Antibody mutations against an M-phase inducer phosphatase

The target, an M-phase inducer phosphatase from Lophotrochozoa, possibly a single domain: EQTNLIADFSKPYCLPLIERGKHSDLKAITHQTLVDVLRGGYSEVVGRYTIVDCRYPYEYEGGHIKGAINLYTKQAVINELMYNSNEYLSRERNKRSIIIFHCEFSSERGPKMNRYLRNRDREANGDNYPQLVYPEIYLLEHGYKEFFQHHRCHCTPASYVPMLDERY

The starting antibody Fv: VH: QVQLVQSGPEVKKPGTSMKISCKASGFTFADLFIQWVRQARGQRLEWIGWINANDGKTNYAQKFQERVTITRDMSTSTAYMELSSLRSEDTAVYYCAANFSESTFLPYWGQGTLVTVSS VL: DIQMTQSPSSLSASVGDRVTITCRASQSTFADLNWYQQKPGRAPKLLIYADDTLKSGVPSRFSGSGSGTDFTLTISSLQPEDFATYYCQQDYDGRITFGQGTKLEIK

Predicted complex (target, then binder):
């Protein structure tokens, strides 16, 4: 029957997945699950997690999830996560390295980058299919807006600047 | 290495059904979406639908929703497309194509299957 | 569904020419735009994905550009093997749409 294995087929996803997320091809998590990750609730299994904020710099500077990095172009994603991958992989042999993408609502920009990283990873590892540098990638459902509304204490600054803010 | 091989040409009468197979090799079949695309002589590519081999979920173009059924067999790594109530305008080359999960592009294509609908 | 309109529908060009083919989506969706080459009797071949990323093994004379609703495929110096029909494609919300094609013929 159906299995919920990460993309190299080695093991199940370690974070609880939203059963019917907006993007059926992507694996999405809730804001509560992400907070559990931030608080170390998965530290026995996850050795490295990276939150990628795909919003424009002014949105990111106006408030973002603590510890998130801002990668808003396809080239930046590849330069950092593929060409500089050692910075984002667990140093503990038996623990996972996970990537969590989001944007403002996680409806467009975040899903696009999520797919792009996976596609470039597949192409780079074509001779070694199904191996991947990042077999376990998640999308934060509903993006930074929803996360900020529920978890201001995990944001820095604790505020929110929308993409369509007239000041920018 | 990585291949999609389709069943052979068919000649069908109007009002009947046809079913084409598409066998994948060189992949973990559960990793694939299998797409179906047709092309009448001299015409554009027309998307019919896909199946997610992992869970068997399908998505069909509205034009074909009432007549198409896409299925798969995990044990043989084969997808099938059945089109019912055939008409002469269904005469076309039918392609299967495959993409990995989360891909929005189609890097792997079968050789095509000519289906001719005539009385 | 998104409609994809290519321009021109056909063109004639000489070996060595710079060729530009455009694709317009009926609305902006942030969906990736992909380009394919198809020769008679053959399945389409992927050239460019994600608007501007060259598929591995495709010659560097091919390039893609654009965003939003307007996208362009460019062949910087046309070669004999480039005479074919070219298609743009998007996948929006799990639904795939192709442009009507642009036939490139030798002059």
């Amino acid at each position: 029957e159906q299995t919920n294995l990460i993309a190299d087929f080695s093991k199940p996803y370690c974070l609880p997945l939203i059963e019917r997320g907006k993007h059926s091809d992507l694996k999405a998590i809730t804001h509560q699950t992400l907070v559990d990750v931030l608080r170390g609730g998965y530290s026995e299994v996850v050795g490295r997690y990276t939150i990628v904020d795909c919003r424009y710099p002014y949105e990111y500077e106006g408030g973002h999830i603590k510890g998130a990095i801002n990668l808003y172009t396809k080239q930046a994603v590849i330069n950092e996560l593929m060409y500089n991958s050692n910075e984002y992989l667990s140093r503990e042999r038996n623990k996972r390295s996970i990537i969590i993408f989001h944007c403002e609502f996680s409806s467009e920009r975040g899903p696009k980058m999520n797919r792009y990283l996976r596609n470039r990873d597949r192409e780079a590892n074509g001779d070694n299919y199904p191996q991947l540098v990042y077999p376990e990638i998640y999308l934060l459902e509903h993006g930074y807006k929803e996360f900020f509304q529920h978890h201001r204490c995990h944001c820095t600054p604790a505020s929110y600047v929308p993409m369509l803010d007239e000041r920018y | 290495q990585v291949q999609l091989v389709q069943s052979g040409p068919e000649v069908k009468k109007p009002g009947t059904s046809m079913k084409i197979s598409c066998k994948a090799s060189g992949f973990t079949f559960a990793d694939l979406f299998i797409q179906w695309v047709r092309q009448a002589r001299g015409q554009r590519l027309e998307w019919i639908g896909w199946i997610n081999a992992n869970d068997g979920k399908t998505n069909y173009a509205q034009k074909f929703q009432e007549r198409v059924t896409i299925t798969r067999d995990m044990s043989t790594s084969t997808a099938y497309m059945e089109l019912s109530s055939l008409r002469s305008e269904d005469t076309a080359v039918y392609y299967c194509a495959a993409n990995f999960s989360e891909s929005t592009f189609l890097p792997y294509w079968g050789q095509g299957t000519l289906v001719t609908v005539s009385s | 569904d998104i409609q994809m309109t290519q321009s021109p529908s056909s063109l004639s060009a000489s070996v060595g020419d710079r060729v530009t083919i455009t694709c317009r989506a009926s609305q902006s969706t942030f969906a990736d735009l992909n380009w394919y080459q198809q020769k008679p009797g053959r399945a389409p071949k992927l050239l460019i994905y994600a608007d501007d990323t060259l598929k591995s093994g495709v010659p560097s004379r091919f390039s893609g550009s654009g965003s939003g609703t307007d996208f362009t495929l460019t062949i910087s110096s046309l070669q004999p093997e480039d005479f074919a029909t070219y298609y743009c494609q998007q996948d929006y919300d799990g639904r795939i749409t192709f442009g009507q094609g642009t036939k490139l013929e030798i002059k």

The site combined a largely basic helical face (Lys74 and residues from Lys112 to Glu123) with loops carrying Phe9, Asp25, Glu108, Tyr129 and Pro130. Antibody residues are marked heavy or light and numbered sequentially along each chain; unmarked residues are the target's. Nothing was assayed: every structure and effect on binding was predicted by a model.

The first step combined light F30Y, Y49L and D51N. Light Phe30 had rested against Glu108, light Tyr49 had contacted Tyr116, Arg120 and Glu123, and light Asp51 had paired with Lys74 and Lys112. Computationally, this variant bound far less favorably than the start. No reliable pose emerged, though removing an acid between two lysines was plausibly costly.

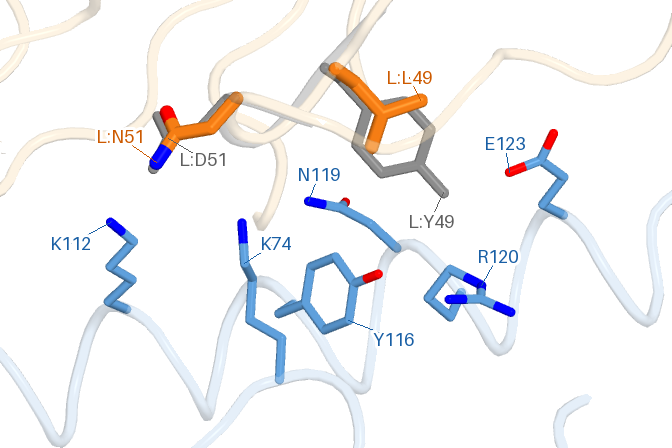
Light Y49L and D51N laid onto the starting pose near Lys74, Lys112, Tyr116 and Glu123, with old side chains gray, new ones orange and target residues blue. Only one of the repeated predictions is pictured each time, with dashes for its possible hydrogen bonds; the text counts only contacts that most of the models share.

Next came heavy D31E with light Y49H and A50R. Heavy Asp31 had contacted Phe9, Arg122 and Tyr129, light Tyr49 had hydrogen-bonded to Glu123, and light Ala50 had touched Lys74 and Tyr116. The predicted complex weakened sharply. The antibody could not be placed with confidence; an arginine beside Lys74 may have caused repulsion.

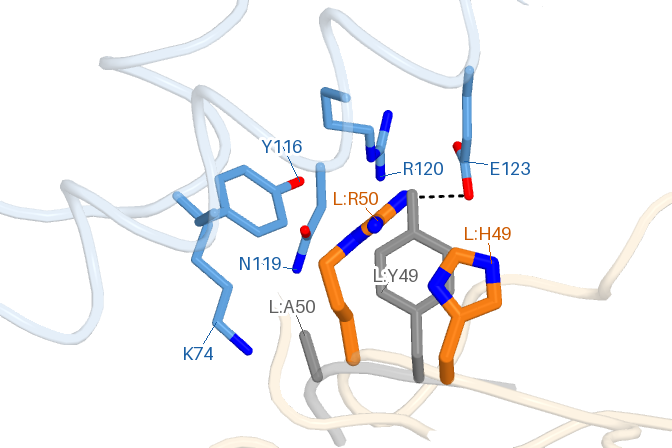
Light A50R and Y49H near Lys74, Tyr116 and Glu123.

Heavy T28I, F33Y and S103Q followed. Heavy Thr28 had lain against Phe9 and Tyr129, heavy Phe33 had no consistent contact, and heavy Ser103 had hydrogen-bonded to Asn119. The modelled interaction strengthened, and this became the working design. Heavy Ile28 kept a backbone hydrogen bond to Tyr129 and reached Pro130, while heavy Tyr33 made no lasting contact and heavy Gln103 only grazed the target. A better hydrophobic fit was plausible, but the three mutations were not separated.

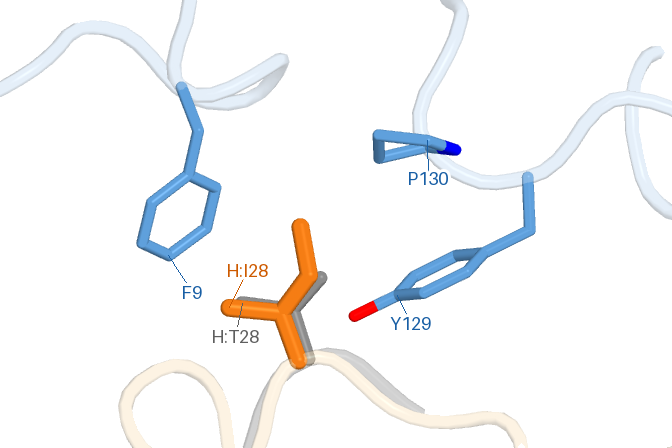
Heavy T28I beside Phe9, Tyr129 and Pro130.

Heavy D31E was then paired with light T53N. Heavy Asp31 had formed a salt bridge with Arg122, and light Thr53 had packed and hydrogen-bonded against Tyr116. The model indicated a much weaker interface. With no dependable pose, the cause stayed open, but retaining charge and polarity had not been enough.

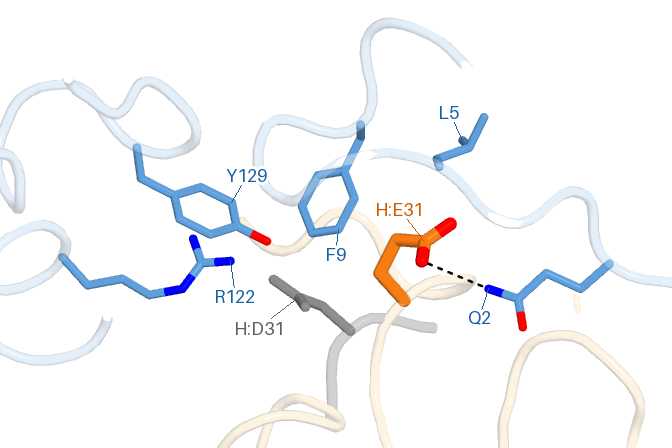
Heavy D31E near Phe9, Arg122 and Tyr129.

Heavy S101P changed a CDR-H3 serine that had just brushed Asp25. It produced a predicted gain in binding and was carried forward. The proline settled against Asp25, and its ring may also have stiffened the loop in a suitable shape.

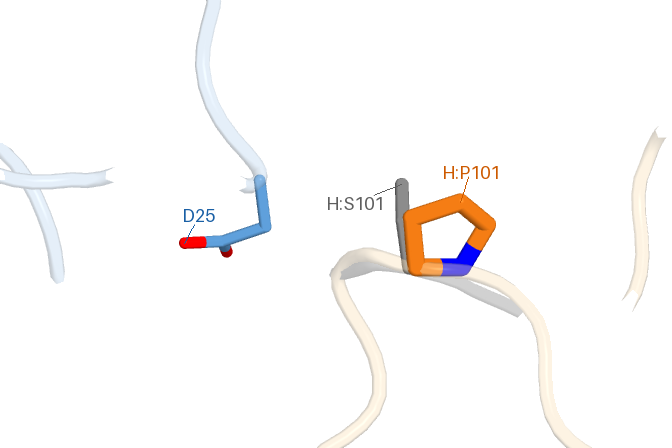
Heavy S101P beside Asp25.

The next step combined heavy F27I, I28W and F105L. Heavy Phe27 had grazed Tyr129, heavy Ile28 had met Phe9, Tyr129 and Pro130, and heavy Phe105 had covered Asn119. Computationally, the variant bound far less well than the working design. Heavy Ile27 and Trp28 both packed against Tyr129, but the backbone hydrogen bond was lost and heavy Leu105 scarcely reached Asn119. The bulky tryptophan may have displaced the backbone.

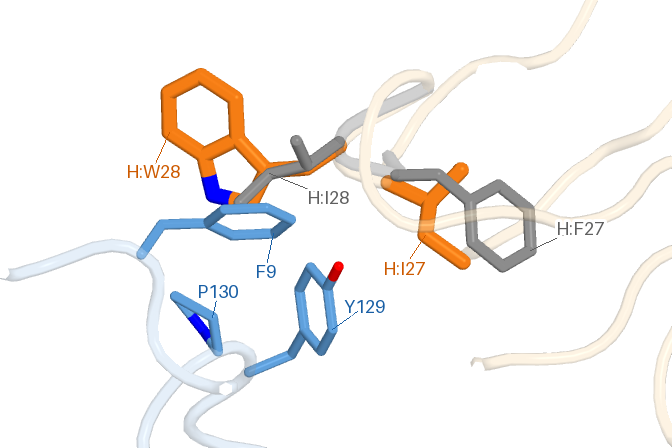
Heavy I28W and F27I near Phe9, Tyr129 and Pro130.

Heavy E102W replaced a glutamate that had lain along Arg115 and Arg118 and paired with Arg122. Owing to this mutation, the predicted complex weakened. Tryptophan touched all three arginines and hydrogen-bonded to Asn119, but these contacts apparently could not replace a negative charge in so basic a patch.

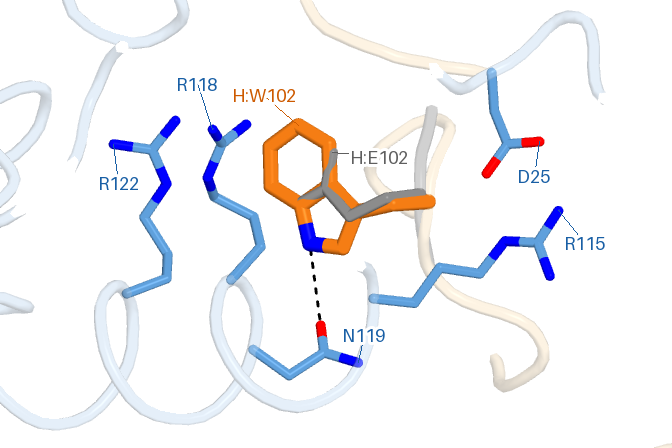
Heavy E102W among Arg115, Arg118, Asn119 and Arg122.

Heavy I28L and Q103E altered the isoleucine against Phe9, Tyr129 and Pro130 and a glutamine by then hydrogen-bonded to Asn119. Once they were introduced, the modelled interaction persisted about as before, and the working design was retained. Heavy Leu28 packed only against Phe9 but kept the backbone bond, while heavy Glu103 hardly touched the target. Both positions seemed tolerant, unless the effects cancelled.

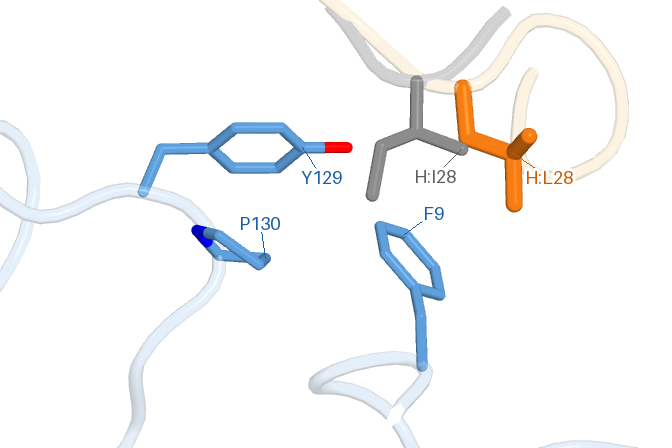
Heavy I28L beside Phe9, Tyr129 and Pro130.

Heavy D31T changed the aspartate that touched Phe9 and hydrogen-bonded to Tyr129. According to the model, it weakened the interface. Threonine kept both contacts, but heavy Glu102 switched from Arg122 to Arg118 and heavy Gln103 lost its bond to Asn119. The missing charge near Arg122 probably mattered.

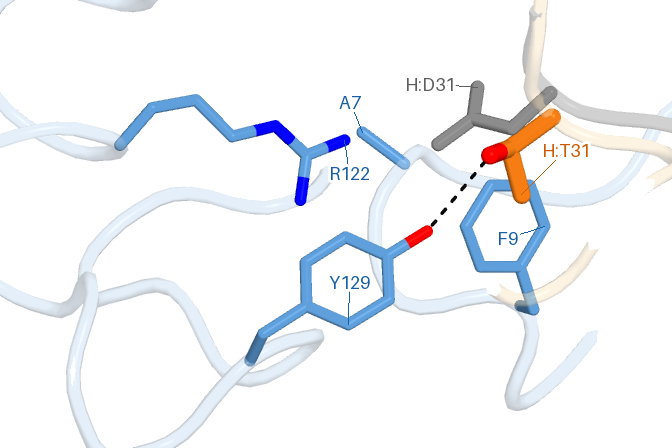
Heavy D31T near Phe9, Arg122 and Tyr129.

Heavy D31M, at the same Phe9 and Tyr129 contact, came with light D32E, where the aspartate had paired with Lys112. Together they produced a large predicted loss in binding. Methionine lost the Tyr129 hydrogen bond, glutamate touched Lys112 without a salt bridge, and light-chain contacts with Tyr116 thinned. Both positions may have needed a short acid.

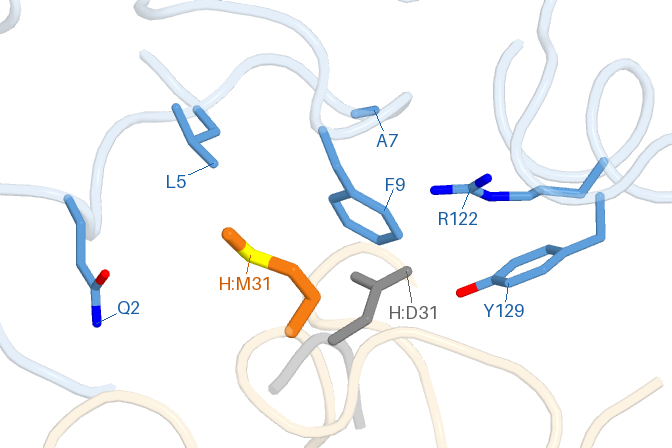
Heavy D31M near Phe9, Arg122 and Tyr129.

Heavy I28T and P101S restored two starting residues, replacing the isoleucine beside Phe9, Tyr129 and Pro130 and the proline against Asp25. Computationally, binding fell far below that of the working design. No trustworthy pose remained. The result agreed with the earlier gains but did not isolate the isoleucine's share.

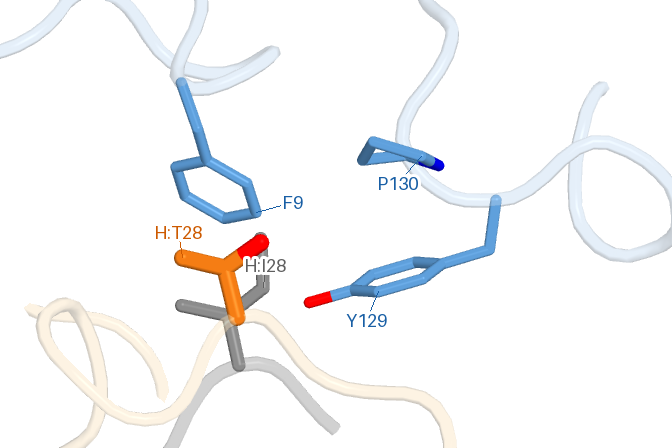
Heavy I28T beside Phe9, Tyr129 and Pro130.

Another step combined light F30R, Y49N and T53L. Light Phe30 had contacted Glu108 and Lys112, while light Tyr49 and Thr53 had packed against Tyr116 and hydrogen-bonded to Glu123 and Tyr116, respectively. The predicted complex weakened greatly. Its pose was uncertain; disrupted bonding around Tyr116 or added positive charge near Lys112 could have been responsible.

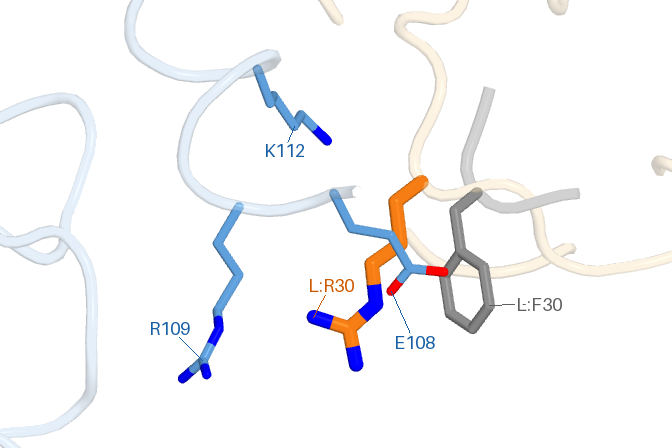
Light F30R near Glu108, Arg109 and Lys112.

Heavy N99K and light F30D replaced an asparagine without stable target contact and the phenylalanine against Glu108. With them, the modelled interaction strengthened, and both entered the working design. Heavy Lys99 made no steady contact either, while light Asp30 kept the backbone hydrogen bond to Lys112 but sat close to the like-charged Glu108. These contacts did not explain the gain.

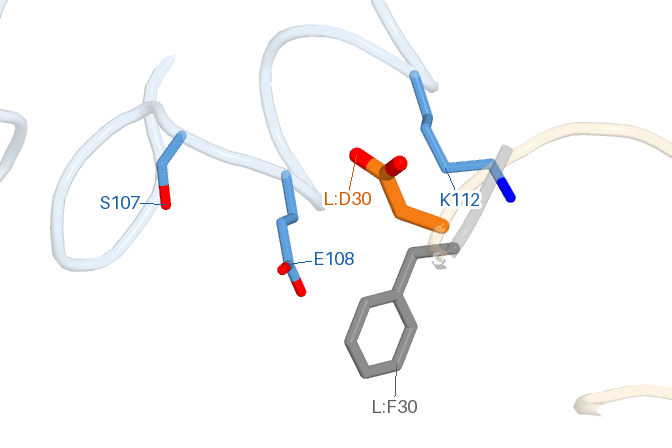
Light F30D near Ser107, Glu108 and Lys112.

Light Y49Q changed the framework tyrosine that lay against Tyr116 and hydrogen-bonded to Glu123. The model showed a weaker interface, so the tyrosine stayed. Glutamine only skimmed Asn119, Arg120 and Glu123, suggesting that both the ring and the reach of its hydroxyl mattered.

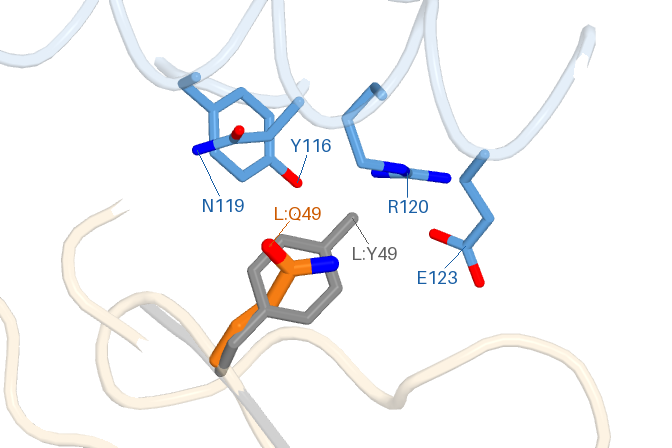
Light Y49Q near Tyr116, Asn119, Arg120 and Glu123.

The best design carried heavy T28I, F33Y, N99K, S101P and S103Q with light F30D. It had a confidently modelled interface and was predicted to bind far better than the start: VH: QVQLVQSGPEVKKPGTSMKISCKASGFIFADLYIQWVRQARGQRLEWIGWINANDGKTNYAQKFQERVTITRDMSTSTAYMELSSLRSEDTAVYYCAAKFPEQTFLPYWGQGTLVTVSS VL: DIQMTQSPSSLSASVGDRVTITCRASQSTDADLNWYQQKPGRAPKLLIYADDTLKSGVPSRFSGSGSGTDFTLTISSLQPEDFATYYCQQDYDGRITFGQGTKLEIK

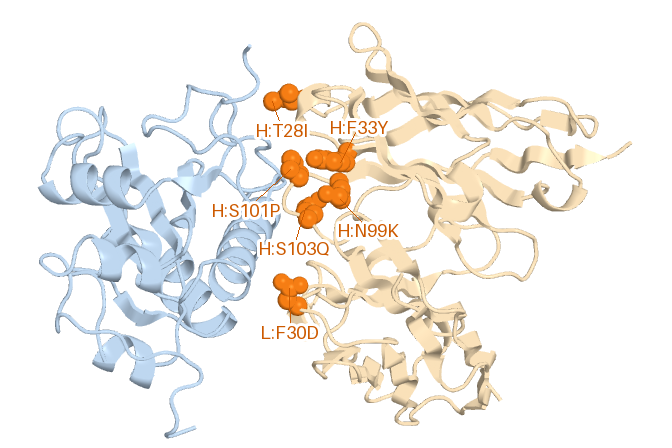
The final complex, with the target pale blue, the antibody pale orange and side chains that differ from the start as orange spheres.

The predictions favored acids facing this target's basic residues: heavy Asp31 at Arg122, heavy Glu102 among the arginines and, less directly tested, light Asp32 at Lys112. Light Tyr49 against Tyr116 and Glu123, and heavy Pro101 in CDR-H3, were each supported by a single mutation. Heavy position 28 appeared to suit a medium aliphatic side chain beside Phe9, with its backbone bonded to Tyr129. Heavy Phe105 and light Ala50 and Thr53 also held the interface but were changed only in combinations, while heavy Phe100, against Arg122 and Tyr129, and light Asp52, paired with Lys74, went untested.

The predictions argued against neutralizing heavy Asp31 or Glu102 and against replacing light Tyr49. More tentatively, they disfavored lengthening the aspartates at heavy 31 and light 32, placing tryptophan at heavy 28, or adding arginine near Lys74 or Lys112.